A tryptophan, with its broad indole ring, sits in a helical stretch of the binding site on this target, a pyridoxamine 5'-phosphate oxidase N-terminal domain-containing protein from Actinomycetes. The rest of the site is assembled from helices, strands and loops that mix aromatic, polar and charged side chains.

Target sequence: MTPLPQLAERSGFLIENGRFTTLATHGPDGAWASTVNYVPLRNPLRLLWYSLRRAQHSRNIEADPRISGSIYLTELPGFGLDGAQFTGTARPVEPDELGELSTWYYERNFPDEEVRRQWRLPLDEFRGDGPRRFYLLEVHRWWLLDIDQWLVDKNDQRIAVPLDAVRGRAVDGAGSAGVR

The starting binder was a helical miniprotein of 66 residues: GREEKAREVEALARRALRKLAERGSDSEADRFMRRVGEELLELAKRGEFTDMQAFALAAYLLQDFS

Structure prediction before any mutation:
Amino acid sequence: MTPLPQLAERSGFLIENGRFTTLATHGPDGAWASTVNYVPLRNPLRLLWYSLRRAQHSRNIEADPRISGSIYLTELPGFGLDGAQFTGTARPVEPDELGELSTWYYERNFPDEEVRRQWRLPLDEFRGDGPRRFYLLEVHRWWLLDIDQWLVDKNDQRIAVPLDAVRGRAVDGAGSAGVR
Amino acid sequence: GREEKAREVEALARRALRKLAERGSDSEADRFMRRVGEELLELAKRGEFTDMQAFALAAYLLQDFS
């Protein structure tokens, strides 16, 4: 059985370096898969992105907030692949949290101030009659690939990881800022 | 290599500009993004884009057009 600190390390690497997640949402014609660029918040584990409100996954989330998704990285050393699956609930970001969360999104995505200024959309695009929203997914369950087991006997299994192990330690500033 | 990445970034910039034109919006945000896309297109032709600019373009396409 893989030790919990090792599972936490793998999870943190995927969360911080994944950059993109594929979401599964529930729509009128069944499941809908969409890929978004996200940034993480760790305490508790949340994923933050923006999309147009009229996008299918945005409409799906606003009708039924229960979603799932995955984060996978390829071209890694050794086995070359690692990945996670998760479930959770997502919602549009509320006006009183927009300033802090939008800042977190842009600063984490674009550390270079010049690029950040170039790509940052005006705040009004994400509120009121604006066509976009930020969405915040709170992760409820998290699983990792069981790479060690697969390497031994080729069984393709998933390891359920307790959320306490997936949360960042006291270094997640955006999580702290969101607790006003 | 780098030349192949430059061709990919150029293709992505052209796709973004086509999608913005098809959207038909004259919002301040869309006008701004057209200018950024045009600038990145020219940088890509010269191989002068940064990796962060390439990532930003890919992220924008996903967020606004997926």

All structures described here were computed, and every effect on binding is a prediction that has not been checked by experiment. Each design carried one or two substitutions in the binder and was compared with the running best from which it was made. At first that was the starting binder, which could not be placed on the target with confidence.

The first design, M52Y+Q53S, scored below the starting binder. At neighboring positions in the binder's third helix, it exchanged a flexible methionine for a bulky aromatic ring and a glutamine for a short serine. Serine is generally less favorable in a helix, but neither binder had a reliable pose, and the two effects could not be separated.

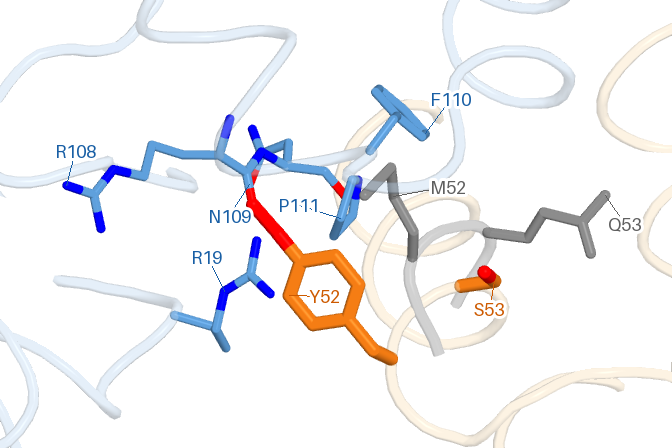
M52Y+Q53S near target R19, R108, N109, F110 and P111, with the old binder laid onto the new pose, old side chains in gray, new ones in orange and target residues in blue. Dashes in these pictures mark polar contacts in a single prediction; only those that persist from model to model count as bonds in the text.

A59D+D64V was predicted to impair binding. It added a carboxylate at one point on the third helix and replaced another with valine, a branched residue that tends to disfavor helices. Either change could have been costly, and the placement was too uncertain for contacts to say which.

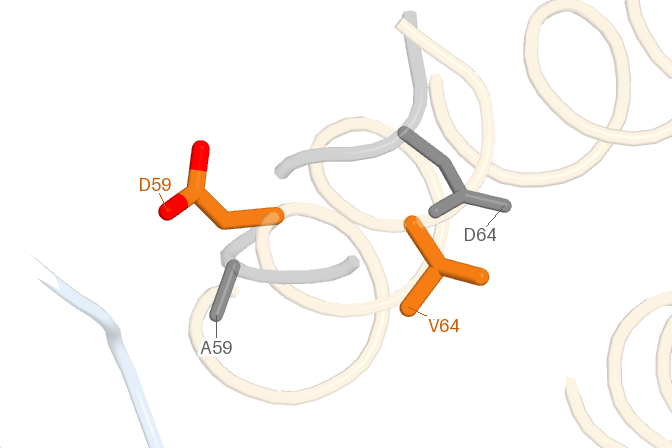
A59D+D64V, with the old binder laid onto the new pose and no target residue near enough to draw.

With F55N, the design was expected to be a weaker binder than the start. A large hydrophobic ring on the third helix became a small polar amide. The loss of nonpolar surface was a plausible cost, although there was no dependable pose in which to check that idea.

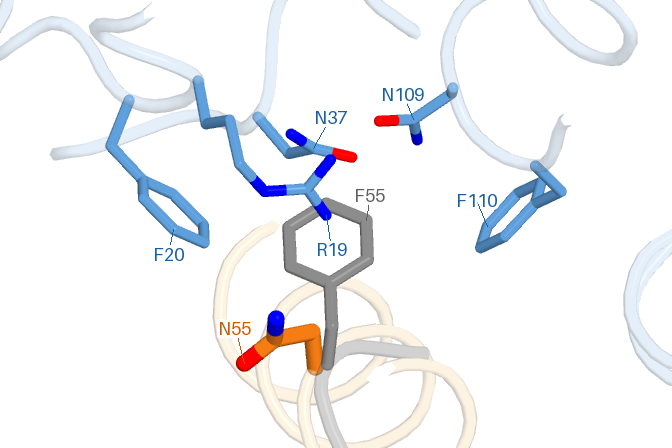
F55N with target R19, F20, N37, N109 and F110.

M33V, in the second helix, scored about level with the starting binder. The valine made only glancing contact with target W119, the site's tryptophan, and with nearby L121. The methionine's contacts were unknown, and such a light touch from its replacement apparently offered no advantage. The substitution was not kept.

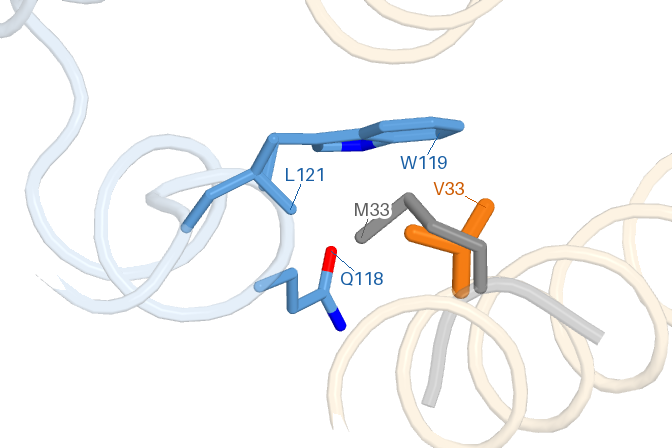
M33V with target Q118, W119 and L121.

Q63H scored below the start. Near the end of the third helix, it replaced a flexible amide with an imidazole ring, which can also form hydrogen bonds but is bulkier and more rigid. The binder's position remained unresolved, so contacts offered no explanation.

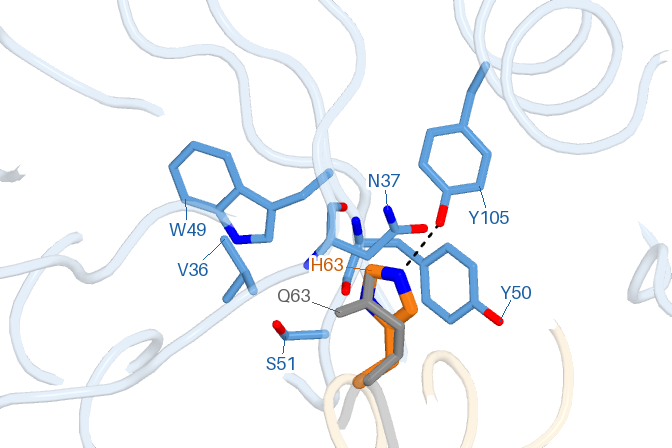
Q63H with target V36, N37, W49, Y50, S51 and Y105.

The Q53F design was expected to bind more weakly. Putting a hydrophobic ring in place of this third-helix glutamine did not settle the binder into a credible pose. Both designs that altered position 53 had now fallen behind, though only this one isolated the position.

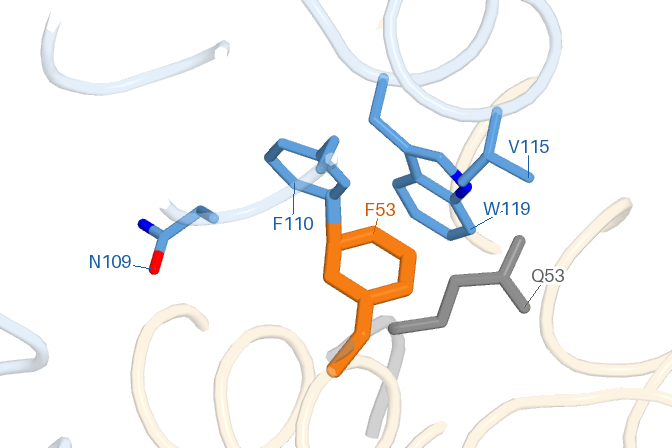
Q53F with target N109, F110, V115 and W119, the old binder laid onto the new pose.

F55Y was predicted to impair binding. Tyrosine preserved the ring and added only a hydroxyl group. Taken with F55N, this suggested that binder position 55 preferred a wholly nonpolar side chain, an inference from chemistry alone because neither variant was reliably placed. The starting binder remained the running best.

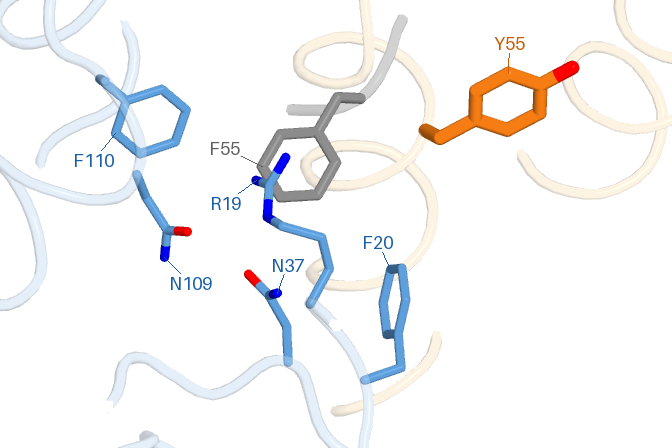
F55Y with target R19, F20, N37, N109 and F110.

Q63N scored far above the starting binder and became the running best. Where the glutamine version had no well-defined placement, this one did. Binder N63 formed hydrogen bonds to the backbone of the target strand residues N37 and Y50, rested against both, and also hydrogen-bonded to target Y105.

Asparagine carries the same amide as glutamine on a side chain shorter by one methylene. Backbone groups in strands have little freedom to move toward a partner, so the likely explanation was that the shorter side chain presented its donor and acceptor at a suitable distance. That reading also fitted Q63H, which offered hydrogen-bonding groups in a different geometry.

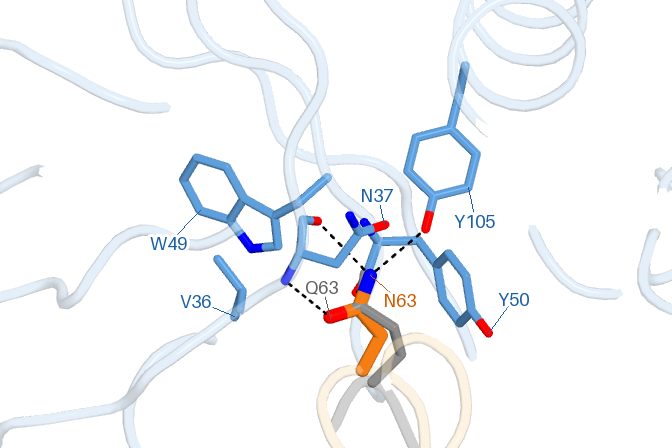
Q63N with target V36, N37, W49, Y50 and Y105.

M52R+D64E, made with N63 in place, scored far below the running best. Before the change, binder M52 lay against target F110, P111, D112 and V115, and binder D64 formed a salt bridge with target R132. Afterward, the binder could no longer be positioned with confidence.

Both substitutions might look harmless on paper, since arginine could pair with target D112 and glutamate preserved the charge facing target R132. However, the guanidinium group may have suited the largely nonpolar patch poorly, or the longer acid may have misplaced the salt bridge. Neither was tested alone.

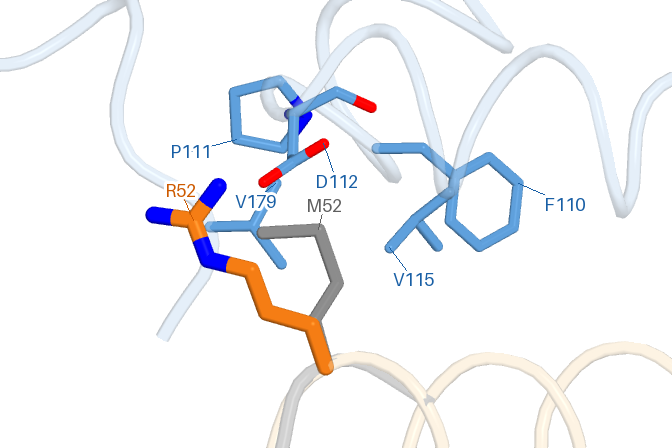
M52R with target F110, P111, D112, V115 and V179.

M52E+L62F was predicted to improve binding, and both substitutions were carried forward. Binder E52 kept the methionine's contacts with target F110, P111, D112 and V115 and added a hydrogen bond to the backbone of D112, at the price of bringing two negative charges close together. Farther along the third helix, F62 lay against target F20 and T35, as the leucine had.

Glutamate has methylene groups that can pack while its tip accepts a hydrogen bond, and phenylalanine offers an aromatic neighbor a broader surface than leucine does. The gain could have come from either change or from both.

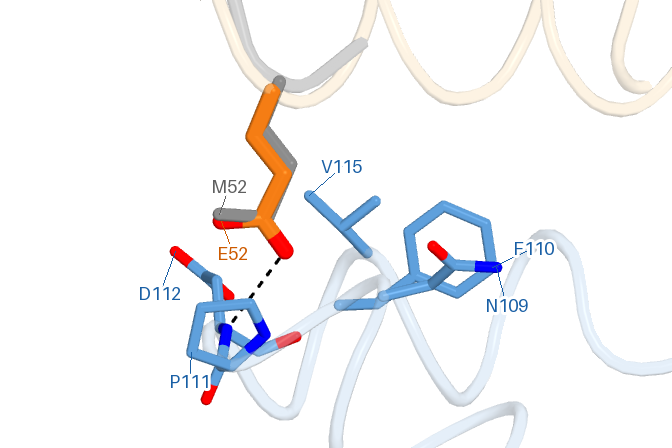
M52E with target N109, F110, P111, D112 and V115.

L57A left predicted binding essentially unchanged and was not adopted. Leucine and alanine at this third-helix position both contacted target W119, suggesting that the extra bulk of leucine contributed little. Elsewhere, the close approach between the charges of binder E52 and target D112 disappeared, with no evident net benefit.

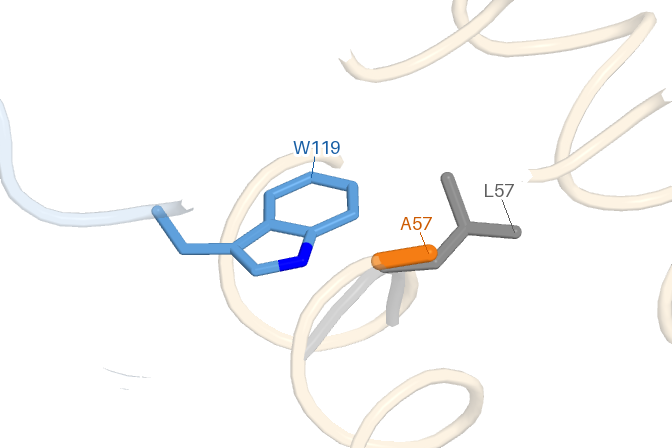
L57A with target W119.

The F32Q design was expected to be a stronger binder and took over as the running best. On the second helix, F32 had leaned against target Q118. The glutamine instead formed hydrogen bonds to the backbone of target Q118 and R120, on either side of W119.

Here a target helix gives way to a loop, a setting in which backbone groups often lack partners within their own chain. A polar side chain able to reach them probably suited the spot better than a phenyl ring. The improvement came even though binder R23 now sat near another positive residue, target R54, and it was accompanied by the loss of the close charge pairing between binder E52 and target D112.

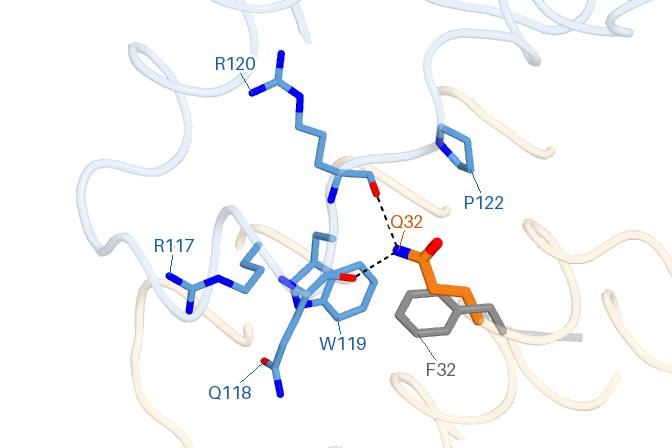
F32Q with target R117, Q118, W119, R120 and P122.

Q32R+F62G scored about the same as the running best, which stayed in place. Binder R32 preserved the hydrogen bonds to the backbone of target Q118 and R120, consistent with a preference for a long hydrogen-bond donor there. Glycine at binder position 62 gave up the ring's packing with target F20 and T35 and only grazed T35 and V36. A hydrogen bond from binder E39 to target Q118 was also lost.

Removing an entire ring with so little effect suggested that F62 was not essential, although a gain from the arginine could have masked a loss from the glycine.

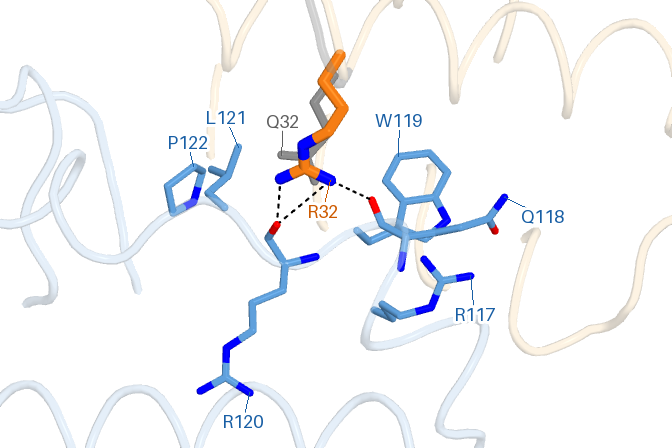
Q32R with target R117, Q118, W119, R120, L121 and P122.

G1S made no appreciable difference to predicted binding and was set aside. Neither residue at the binder's N-terminus held a lasting contact with the target. Binder R23 was no longer close to target R54 in this model, and the level outcome hinted that this pairing of like charges mattered little.

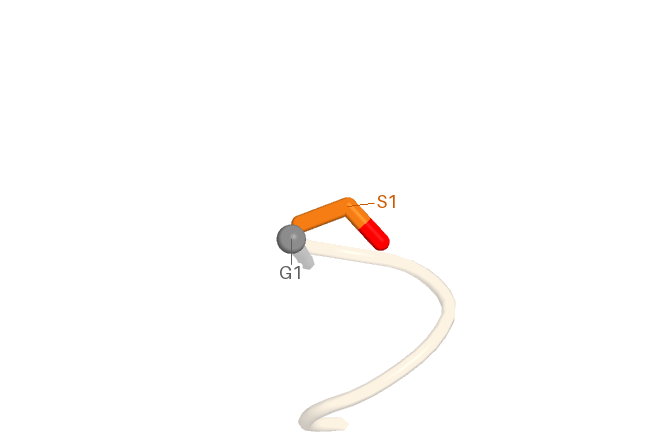
G1S, with no target residue near enough to draw.

L57A, now made on the running best that carried Q32, again scored level with its parent and was not kept. Alanine still met target W119, as leucine did. The same outcome in two backgrounds strengthened the inference that a small nonpolar side chain was sufficient at binder position 57.

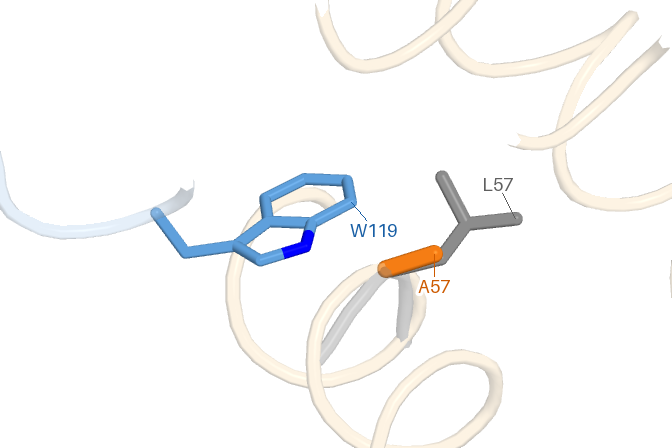
L57A with target W119.

A59N+F62H was predicted to impair binding and was dropped. Binder A59 had sat against target N37, and the asparagine retained that contact while adding hydrogen bonds to target N37 and Y105. Binder H62 contacted target F20 and T35, just as the phenylalanine had.

The contacts alone therefore did not explain the decline. Polar groups must shed water to enter an interface, and either new side chain may have failed to repay that cost. Binder N59 also shared its target partners with N63 and might have disturbed their arrangement. Neither substitution could be singled out.

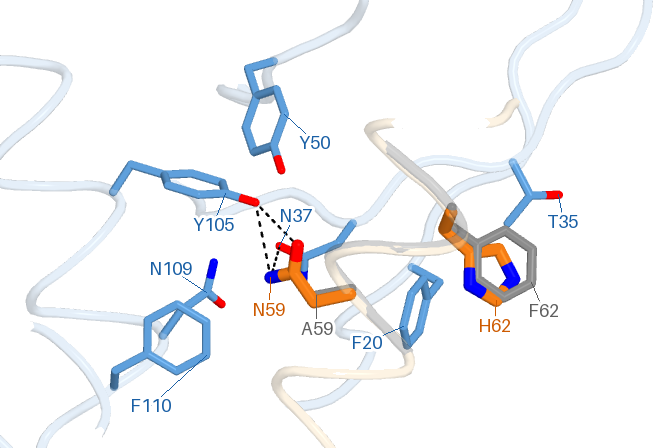
A59N+F62H with target F20, T35, N37, Y50, Y105, N109 and F110.

With A58I, the design was expected to be neither a stronger nor a weaker binder. The alanine on the third helix had only brushed target F20, whereas isoleucine packed against it. The added contact brought no net gain, perhaps because isoleucine is less favorable in a helix, and the alanine was retained.

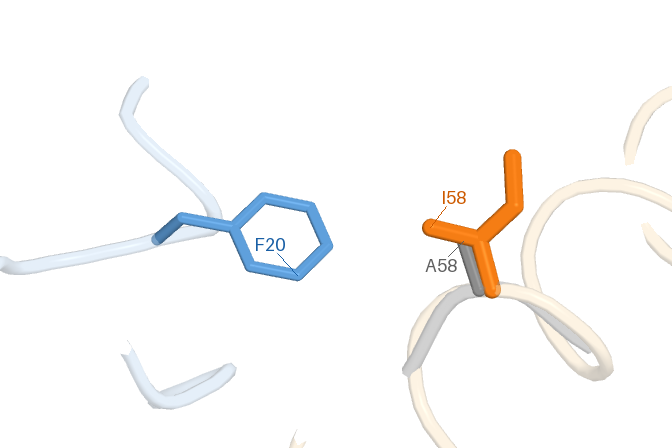
A58I with target F20.

The best design overall was F32Q+M52E+L62F+Q63N, which scored far above the starting binder and had a confidently predicted interface.

Its sequence was: GREEKAREVEALARRALRKLAERGSDSEADRQMRRVGEELLELAKRGEFTDEQAFALAAYLFNDFS

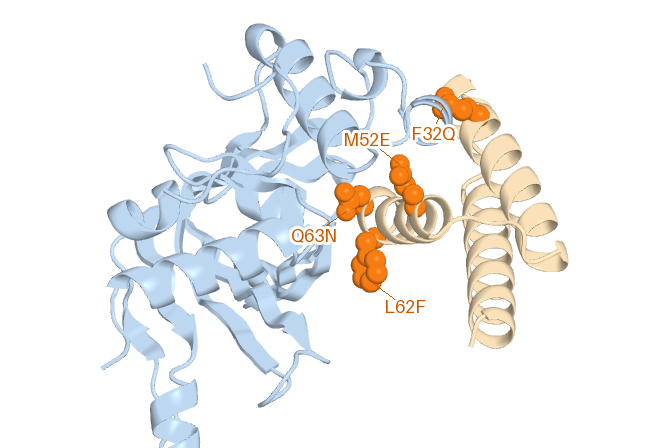
The whole final complex, with the target in pale blue, the binder in pale orange and the side chains that differ from the start as orange spheres.

Taken together, the predictions favored a binder that reached the target's backbone with polar side chains of suitable length. The strongest evidence was for asparagine at binder position 63, which bonded to the backbone of target N37 and Y50 and to Y105, and which outperformed both glutamine and histidine. Binder position 32 favored glutamine over phenylalanine beside the backbone of target Q118 and R120, and arginine appeared able to fill the same role. Glutamate at binder position 52 and phenylalanine at 62 were favored as a pair, with their separate contributions unresolved.

Nonpolar packing surrounded these bonds in the final model. Binder M33, V36, L40, A56, L57 and Y60 gathered around target W119, while binder F55 lay against target R19, F20, N109 and F110. Binder D30 and D64 both formed salt bridges with target R132. Most of these positions were never varied alone, so their importance rested mainly on the modeled structure, and extra bulk at binder positions 57 and 58 made no clear difference.

The predictions argued against more polar replacements for binder F55 and against phenylalanine at position 53, though these were tried only before the binder had a defined pose. They also disfavored the pairs M52Y+Q53S, A59D+D64V, A59N+F62H and especially M52R+D64E. That left a small alanine at binder position 59 and an aspartate at 64 as the cautious choices around the asparagine at 63.